The target was Coil containing protein, from unclassified Caudoviricetes.

Target sequence: MKQFIEWLKWSVYRIQVAKEMHIRFSGTWSFYECWSYAICFQCSYESMVQAGDKPIAVDDVEEEISCWND

Starting antibody Fv, numbered sequentially along each chain: VH: QVQLVQSGAEVKKPGASVKVSCKASGYTSDRFLIHWVRQAPGQGLEWMGRIIIAIGITKYAPRLQDRVTMTRDTSTSTVYMELSSLRSEDTAVYYCARPDYGPKDYWGQGTTVTVSS VL: DVVMTQSPLSLPVTLGQPASISCKSSQSLLNEFGKQLLNWFQQRPGQSPRRLIYEASKRSSGVPDRFSGSGSGTDFTLKISRVEAEDVGVYYCMQHLHLPHTFGQGTRLEIK

In silico complex, binder last:
């Protein structure tokens, strides 16, 4: 039960990341590609949750994109 | 300080293959996206395709789809473009680039590929 | 494929005078988020292309303010308010809403 609930929370967060990515990259990336790419957020998501933080997809996508432009 | 550095010029015979590399320097992440664009002598620009480095997913121009392959090596921050069954009309300068996102764009210096018999 | 048609294809200009390049697409370039997915590129002789304008009207980093872009849907314009000698080269529009991404034929800007 706990593992299924955490999987659902991760799945909702992943979709939120994909939606935000798709807003920024529509034209070049399909939603499926954005959802696929969102897997790259999983380790950071799990670390934040374990530390008691609540990951916020919009902020996390913004931070990811800022690293691309550094 | 981001730079895209491409491999050197190539001369090939018709029917051969060519593999051009594009290495990102100054990057701290392999989650970048790279396009390939070519330019035949005296001609305009042609988009060939792109690869999303982190997940290895590609899209190719339909005209080239059966002859082009794009790959990456995340350990060296390098992407590759391979074009097979070369023809004389494939003679061009090949660029890797990120030309479509954010306030900065990045282009490789270009790689001249000459296909002659 | 989306056809991008530039005019003129050759543009001789007197130094210090304005220049204007038209780009027309065969399909709308407006995405579902209200962005016009049209870029302008400059290629100086012997150099790689560089992007001047993205999202139809936004200047890339380091691009002088004498370059401006406008337009929407299918009709787009690049303007240079006062042409300088360093502006010599070929200018391309590119759409990146539809796959494959496509370029205009290029407009060669020369000083007469």
């Amino acid at each position: 039960m706990k593992q299924f609930i955490e999987w659902l929370k991760w799945s909702v967060y992943r979709i939120q990341v994909a939606k935000e990515m798709h807003i920024r990259f529509s034209g070049t990336w399909s939603f499926y590609e954005c959802w696929s790419y969102a897997i790259c957020f999983q380790c950071s998501y799990e670390s934040m949750v374990q530390a008691g933080d609540k990951p916020i997809a919009v902020d996390d996508v913004e931070e990811e994109i800022s690293c691309w432009n550094d | 300080q981001v730079q895209l550095v491409q491999s050197g010029a190539e001369v090939k015979k018709p029917g051969a293959s060519v593999k051009v590399s594009c290495k990102a320097s100054g990057y701290t992440s392999d989650r970048f996206l790279i396009h390939w664009v070519r330019q035949a002598p005296g001609q305009g620009l042609e988009w060939m395709g792109r690869i999303i480095i982190a997940i290895g997913i590609t899209k190719y121009a339909p005209r080239l789809q059966d002859r082009v392959t794009m790959t990456r090596d995340t350990s060296t921050s390098t992407v590759y473009m391979e074009l097979s069954s070369l023809r004389s009309e494939d003679t061009a300068v090949y660029y890797c680039a990120r030309p479509d996102y954010g306030p900065k764009d990045y282009w490789g210096q270009g790689t001249t590929v000459t296909v002659s018999s | 494929d989306v056809v991008m048609t530039q005019s003129p294809l050759s543009l001789p200009v007197t130094l210090g005078q304005p220049a204007s390049i038209s780009c027309k697409s065969s399909q709308s370039l407006l995405n579902e988020f209200g962005k016009q997915l049209l870029n302008w590129f400059q290629q100086r002789p012997g150099q790689s292309p560089r992007r001047l304008i993205y999202e139809a009207s936004k200047r890339s980093s380091g691009v002088p303010d004498r370059f401006s872009g406008s337009g929407s849907g299918t009709d787009f314009t690049l303007k240079i308010s006062r042409v300088e000698a360093e502006d010599v080269g070929v200018y391309y529009c590119m759409q990146h809403l539809h796959l494959p991404h496509t370029f205009g034929q290029g407009t060669r800007l020369e000083i007469k």

All structures and outcomes described here were predicted by computation, not measured.

Round 1 tried heavy-chain F32E, and the bottom line was essentially unchanged predicted binding. Phe32, in CDR-H1, had rested against target Trp68, whereas glutamate only grazed it. That aromatic contact appeared dispensable, and the starting design remained the reference, the best design so far.

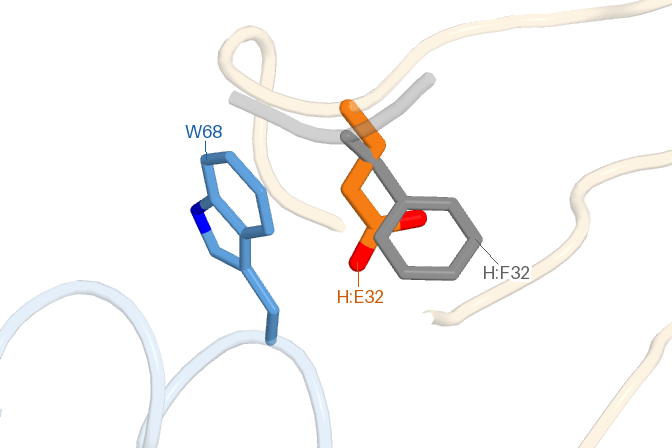
Heavy-chain F32E beside target Trp68, with the old side chain gray, the new one orange and the target blue. Only one of the repeated predictions is pictured each time, with dashes for its possible hydrogen bonds; the text counts only contacts that most of the models share.

In round 2, the binder with heavy-chain I52H was a weaker predicted hit than the reference. Ile52, in CDR-H2, had nestled against target Trp29, Glu33 and Tyr37. Histidine could not be placed reliably, so a mismatch between its polar ring and this largely aromatic patch was only a possible explanation.

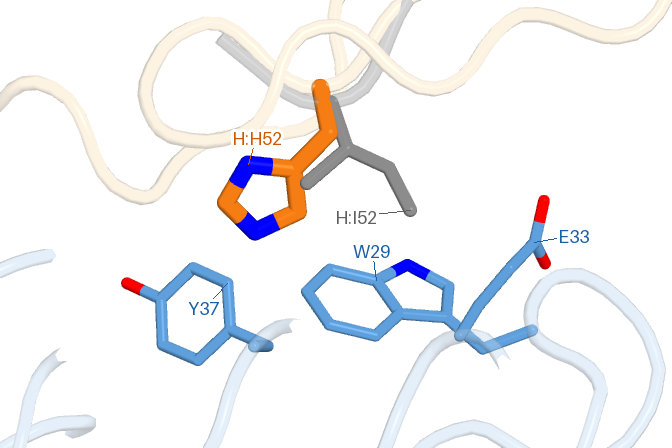
Heavy-chain I52H laid onto the earlier pose, with target Trp29, Glu33 and Tyr37.

Round 3 introduced heavy-chain L33D, which was expected to come out far ahead of the reference if tested. Leu33, in CDR-H1, had touched target Thr28 and Trp29. Aspartate stayed against Trp29 and added a hydrogen bond to it, suggesting that the indole NH favored an acceptor nearby. This variant became the reference.

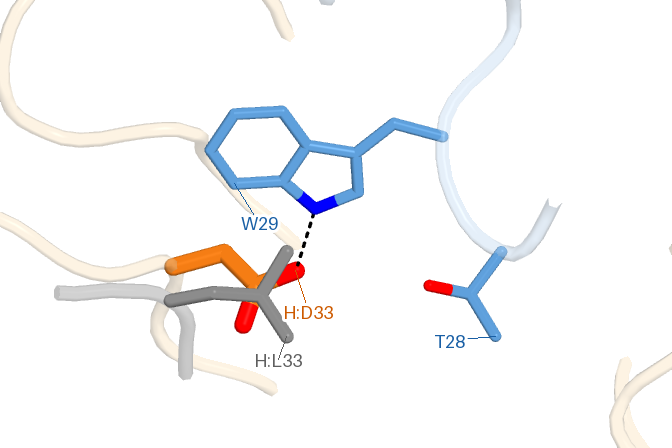
Heavy-chain L33D with target Thr28 and Trp29.

Where heavy-chain I55L and Y101N were made together, in round 4, predicted affinity slipped. In CDR-H2, Leu55 met target Ser36 and Tyr37 as isoleucine had. In CDR-H3, Asn101 kept tyrosine's contact with target Phe25 and hydrogen-bonded to the Arg24 backbone, while light-chain His101 gained contact with target Thr28. These contacts did not explain the decline, and neither edit was kept.

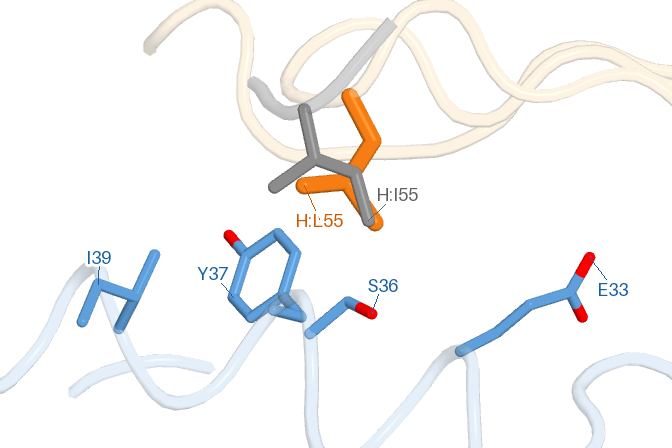
Heavy-chain I55L with target Glu33, Ser36, Tyr37 and Ile39.

The bottom line on round 5, heavy-chain Y101I, was little change in modelled binding. Tyrosine had leaned on target Phe25, and isoleucine also reached Thr28, Trp29 and Trp68. Broader contact brought no evident advantage, so the reference stood.

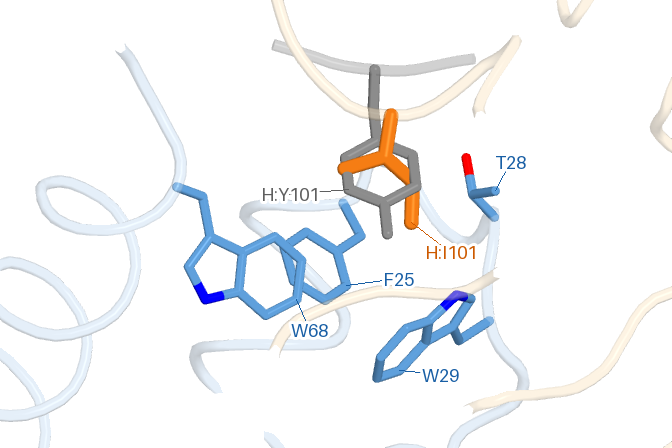
Heavy-chain Y101I with target Phe25, Thr28, Trp29 and Trp68.

Round 6 paired heavy-chain I52Y with G102Q, giving a far weaker predicted hit than the reference. Ile52 had sat against target Trp29, Glu33 and Tyr37, while Gly102 in CDR-H3 had no stable partner. Both replacements were left with uncertain positions. Tyrosine may have been too bulky, but the two effects could not be separated.

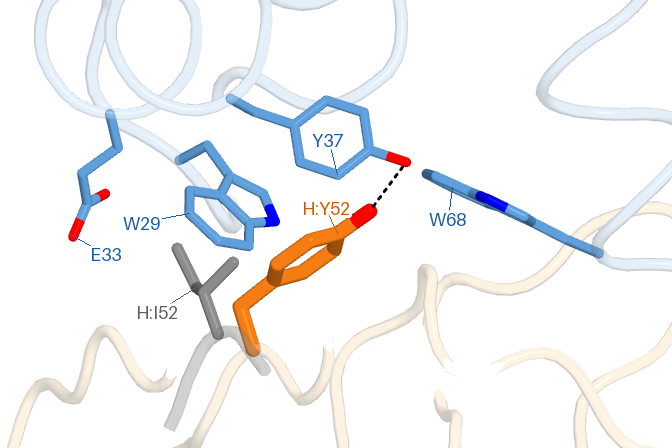
Heavy-chain I52Y with target Trp29, Glu33, Tyr37 and Trp68.

Light-chain E32D, in round 7, was expected to test level with the reference. Glu32, in CDR-L1, had merely brushed target His22, and the shorter aspartate made no lasting contact. With the charge preserved, there was probably little to lose. The edit was not retained.

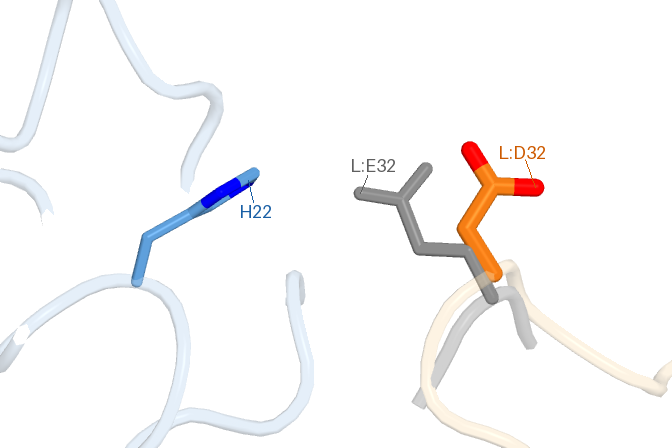
Light-chain E32D with target His22.

With heavy-chain R31G and Y106A in round 8, computed affinity was roughly preserved. Glycine in CDR-H1 kept the backbone hydrogen bond to target Tyr37 but gave up arginine's salt bridge with Glu64 and its contact with Trp68. Alanine in CDR-H3 lost tyrosine's faint touch on target Asn69 and Asp70. The combined losses seemed to matter little, and the reference stayed unchanged.

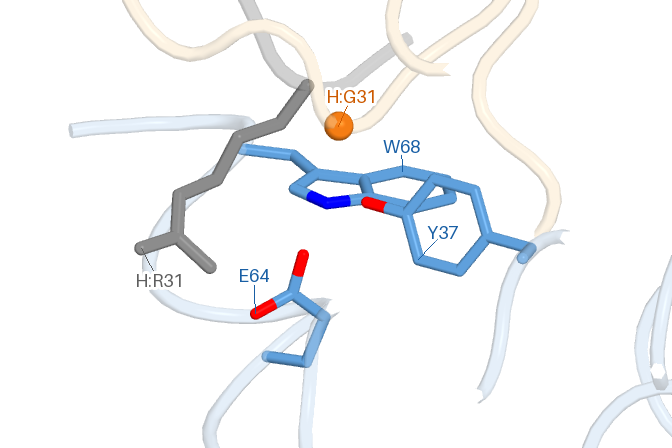
Heavy-chain R31G with target Tyr37, Glu64 and Trp68.

For heavy-chain P103D in round 9, the verdict was that predicted binding was about the same. Neither proline nor aspartate at this CDR-H3 position engaged the target consistently, so the added charge apparently found no partner there. Proline stayed.

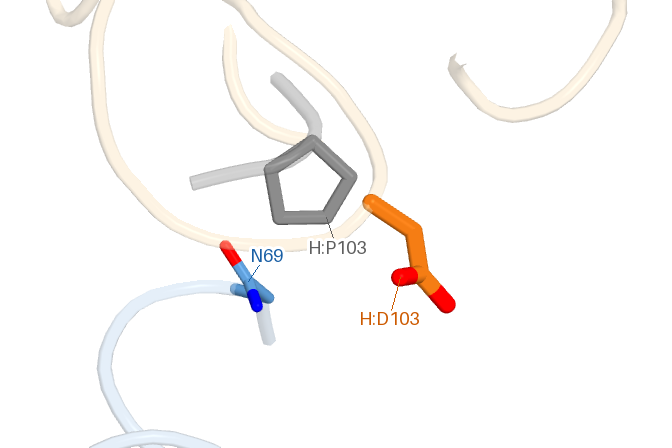
Heavy-chain P103D with target Asn69.

In round 10, the binder with light-chain F33Y was a stronger predicted hit than the reference. Phe33, in CDR-L1, had lain against target His22, Ile23 and Ser26. Tyrosine preserved those contacts and added a hydrogen bond to His22, a plausible benefit of its hydroxyl. Heavy-chain Ser29, Arg31 and Arg50 also gained packing against target Cys67, Cys40 and Thr28, respectively. The edit joined heavy-chain L33D in the reference.

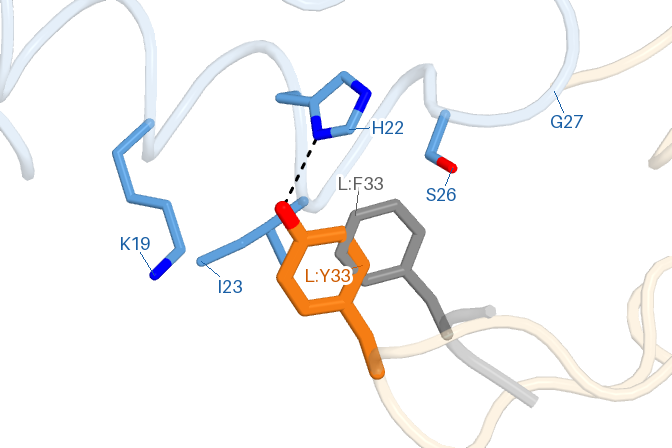
Light-chain F33Y with target Lys19, His22, Ile23, Ser26 and Gly27.

Round 11 made heavy-chain D33R, which was expected to fall far behind the reference if tested. Aspartate had both touched and hydrogen-bonded to target Trp29, while arginine had no dependable placement. A long, positive hydrogen-bond donor was presumably a poor substitute for a compact, negative acceptor.

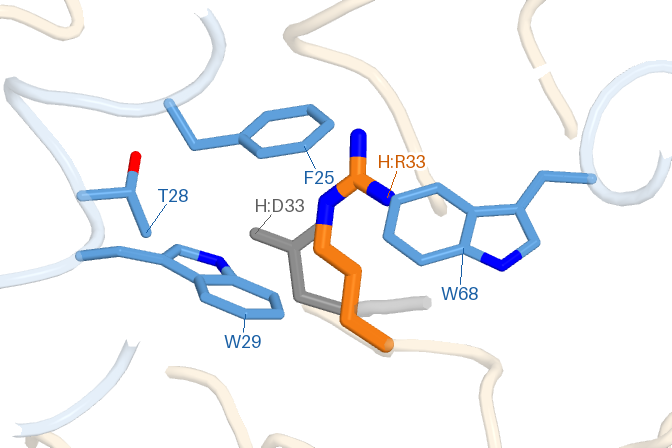
Heavy-chain D33R with target Phe25, Thr28, Trp29 and Trp68.

Where heavy-chain D33S was made, in round 12, predicted affinity dropped sharply. Serine still hydrogen-bonded to target Trp29 but no longer packed against it. Heavy-chain Thr28 and Ser29 also lost packing with target Cys67, as did heavy-chain Arg31 with target Cys40. A hydrogen bond alone seemed insufficient, suggesting that aspartate's reach or charge mattered too.

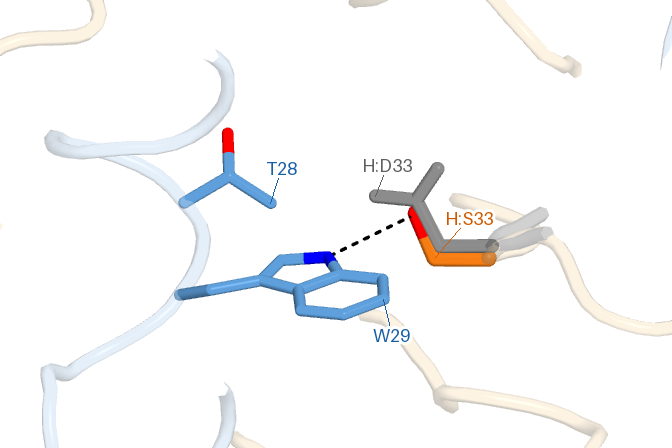
Heavy-chain D33S with target Thr28 and Trp29.

Round 13 combined heavy-chain T28A with light-chain N31D, and the bottom line was improved predicted binding. In CDR-H1, threonine had touched target Cys67 and shared a backbone hydrogen bond with it. Alanine lost that bond but contacted both Cys67 and Trp68. Nearby, heavy-chain Ser29 let go of target Cys67, while heavy-chain Tyr27 settled against target Cys67 and Asp70, bonding backbone to backbone with the latter.

In CDR-L1, Asp31 hydrogen-bonded to target Ser26, which asparagine had scarcely reached. Either the rearranged heavy-chain contacts or the carboxylate's strength as an acceptor could have helped. Both edits entered the reference.

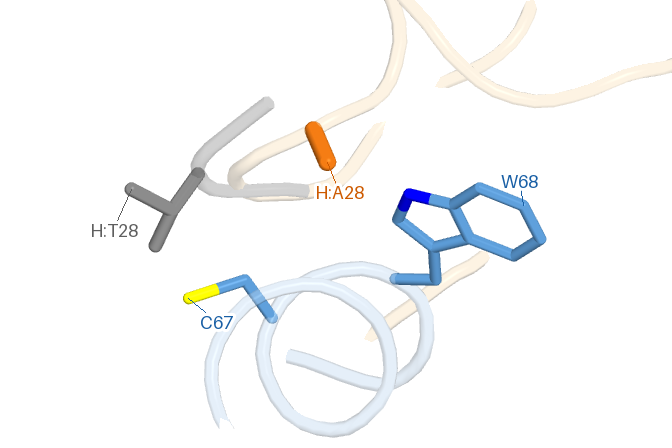
Heavy-chain T28A with target Cys67 and Trp68, the old binder laid onto the new pose.

The binder with heavy-chain I52L, in round 14, was a far weaker predicted hit than the reference. Leucine retained contact with target Trp29 and Glu33 but missed Tyr37. Heavy-chain Arg31 traded packing against that tyrosine for a backbone hydrogen bond, and heavy-chain Val2 and Arg98 lost contact with target Asn69 and Trp68, respectively. Because leucine and isoleucine are isomers, the result pointed to side-chain shape.

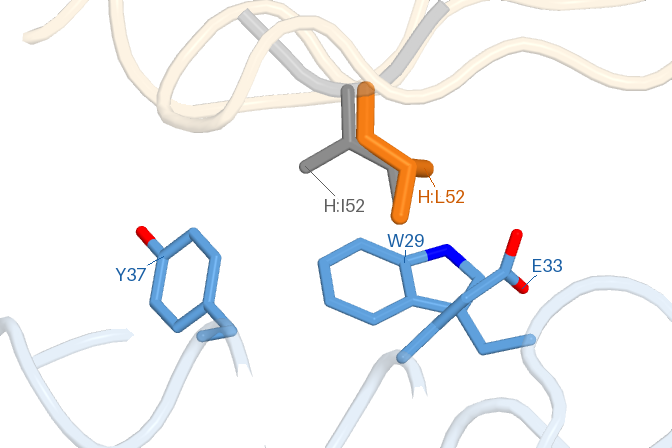
Heavy-chain I52L with target Trp29, Glu33 and Tyr37.

Heavy-chain I55H, in round 15, was expected to trail the reference in a test. Histidine kept isoleucine's contacts with target Ser36 and Tyr37 and added a hydrogen bond to the Glu33 backbone. However, heavy-chain Ile52 parted from target Tyr37, and heavy-chain Arg98 from target Trp68. Those losses may have outweighed the new bond.

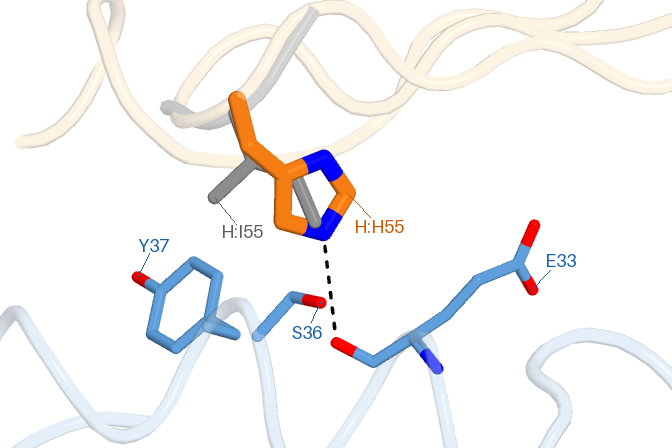
Heavy-chain I55H with target Glu33, Ser36 and Tyr37.

With heavy-chain I52A in round 16, modelled affinity fell steeply. Alanine reached target Trp29 but neither Glu33 nor Tyr37, and was probably too small to fill isoleucine's space. The salt bridge from heavy-chain Lys59 to target Glu33 also disappeared, along with packing of heavy-chain Val2 and Arg31 against target Asn69 and Tyr37.

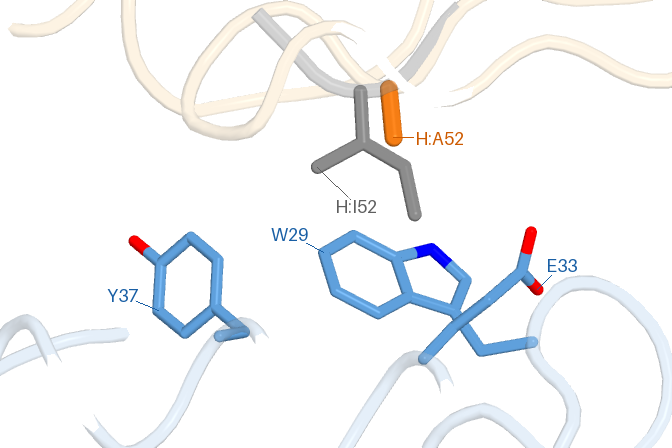
Heavy-chain I52A with target Trp29, Glu33 and Tyr37.

The best design overall was the round 13 reference, carrying heavy-chain T28A and L33D with light-chain N31D and F33Y. It was predicted to bind far better than the start, with a confidently modelled interface.

Final sequence: VH: QVQLVQSGAEVKKPGASVKVSCKASGYASDRFDIHWVRQAPGQGLEWMGRIIIAIGITKYAPRLQDRVTMTRDTSTSTVYMELSSLRSEDTAVYYCARPDYGPKDYWGQGTTVTVSS VL: DVVMTQSPLSLPVTLGQPASISCKSSQSLLDEYGKQLLNWFQQRPGQSPRRLIYEASKRSSGVPDRFSGSGSGTDFTLKISRVEAEDVGVYYCMQHLHLPHTFGQGTRLEIK

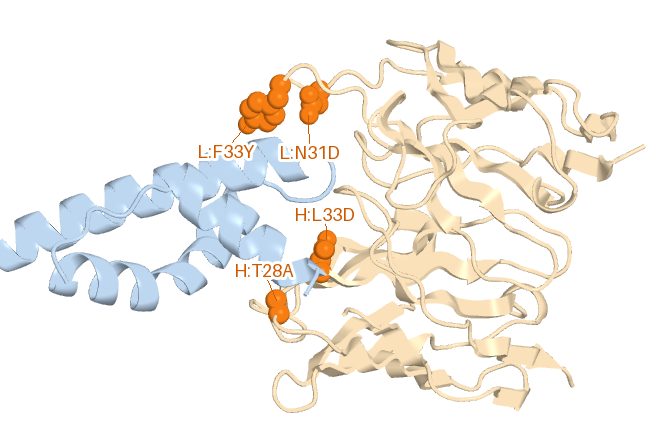
The final complex, with the target pale blue, the binder pale orange and side chains differing from the start as orange spheres.

Against this target, the predictions most clearly favored aspartate at heavy-chain 33, combining packing and hydrogen bonding at target Trp29, and isoleucine at heavy-chain 52, spanning target Trp29, Glu33 and Tyr37. They also favored keeping heavy-chain Ile55 against target Ser36 and Tyr37, and placing tyrosine at light-chain 33 to bond with target His22. Heavy-chain Ala28 and light-chain Asp31 were supported only as a pair.

The edits tried at heavy-chain 31, 32, 103 and 106 and light-chain 32 made little predicted difference, as did isoleucine at heavy-chain 101. On the heavy chain, the predictions argued against leucine, serine or arginine at 33, histidine at 55, and smaller, ring-bearing or differently branched side chains at 52. Added hydrogen bonds appeared most useful when the packing around target Trp29 and Tyr37 stayed intact.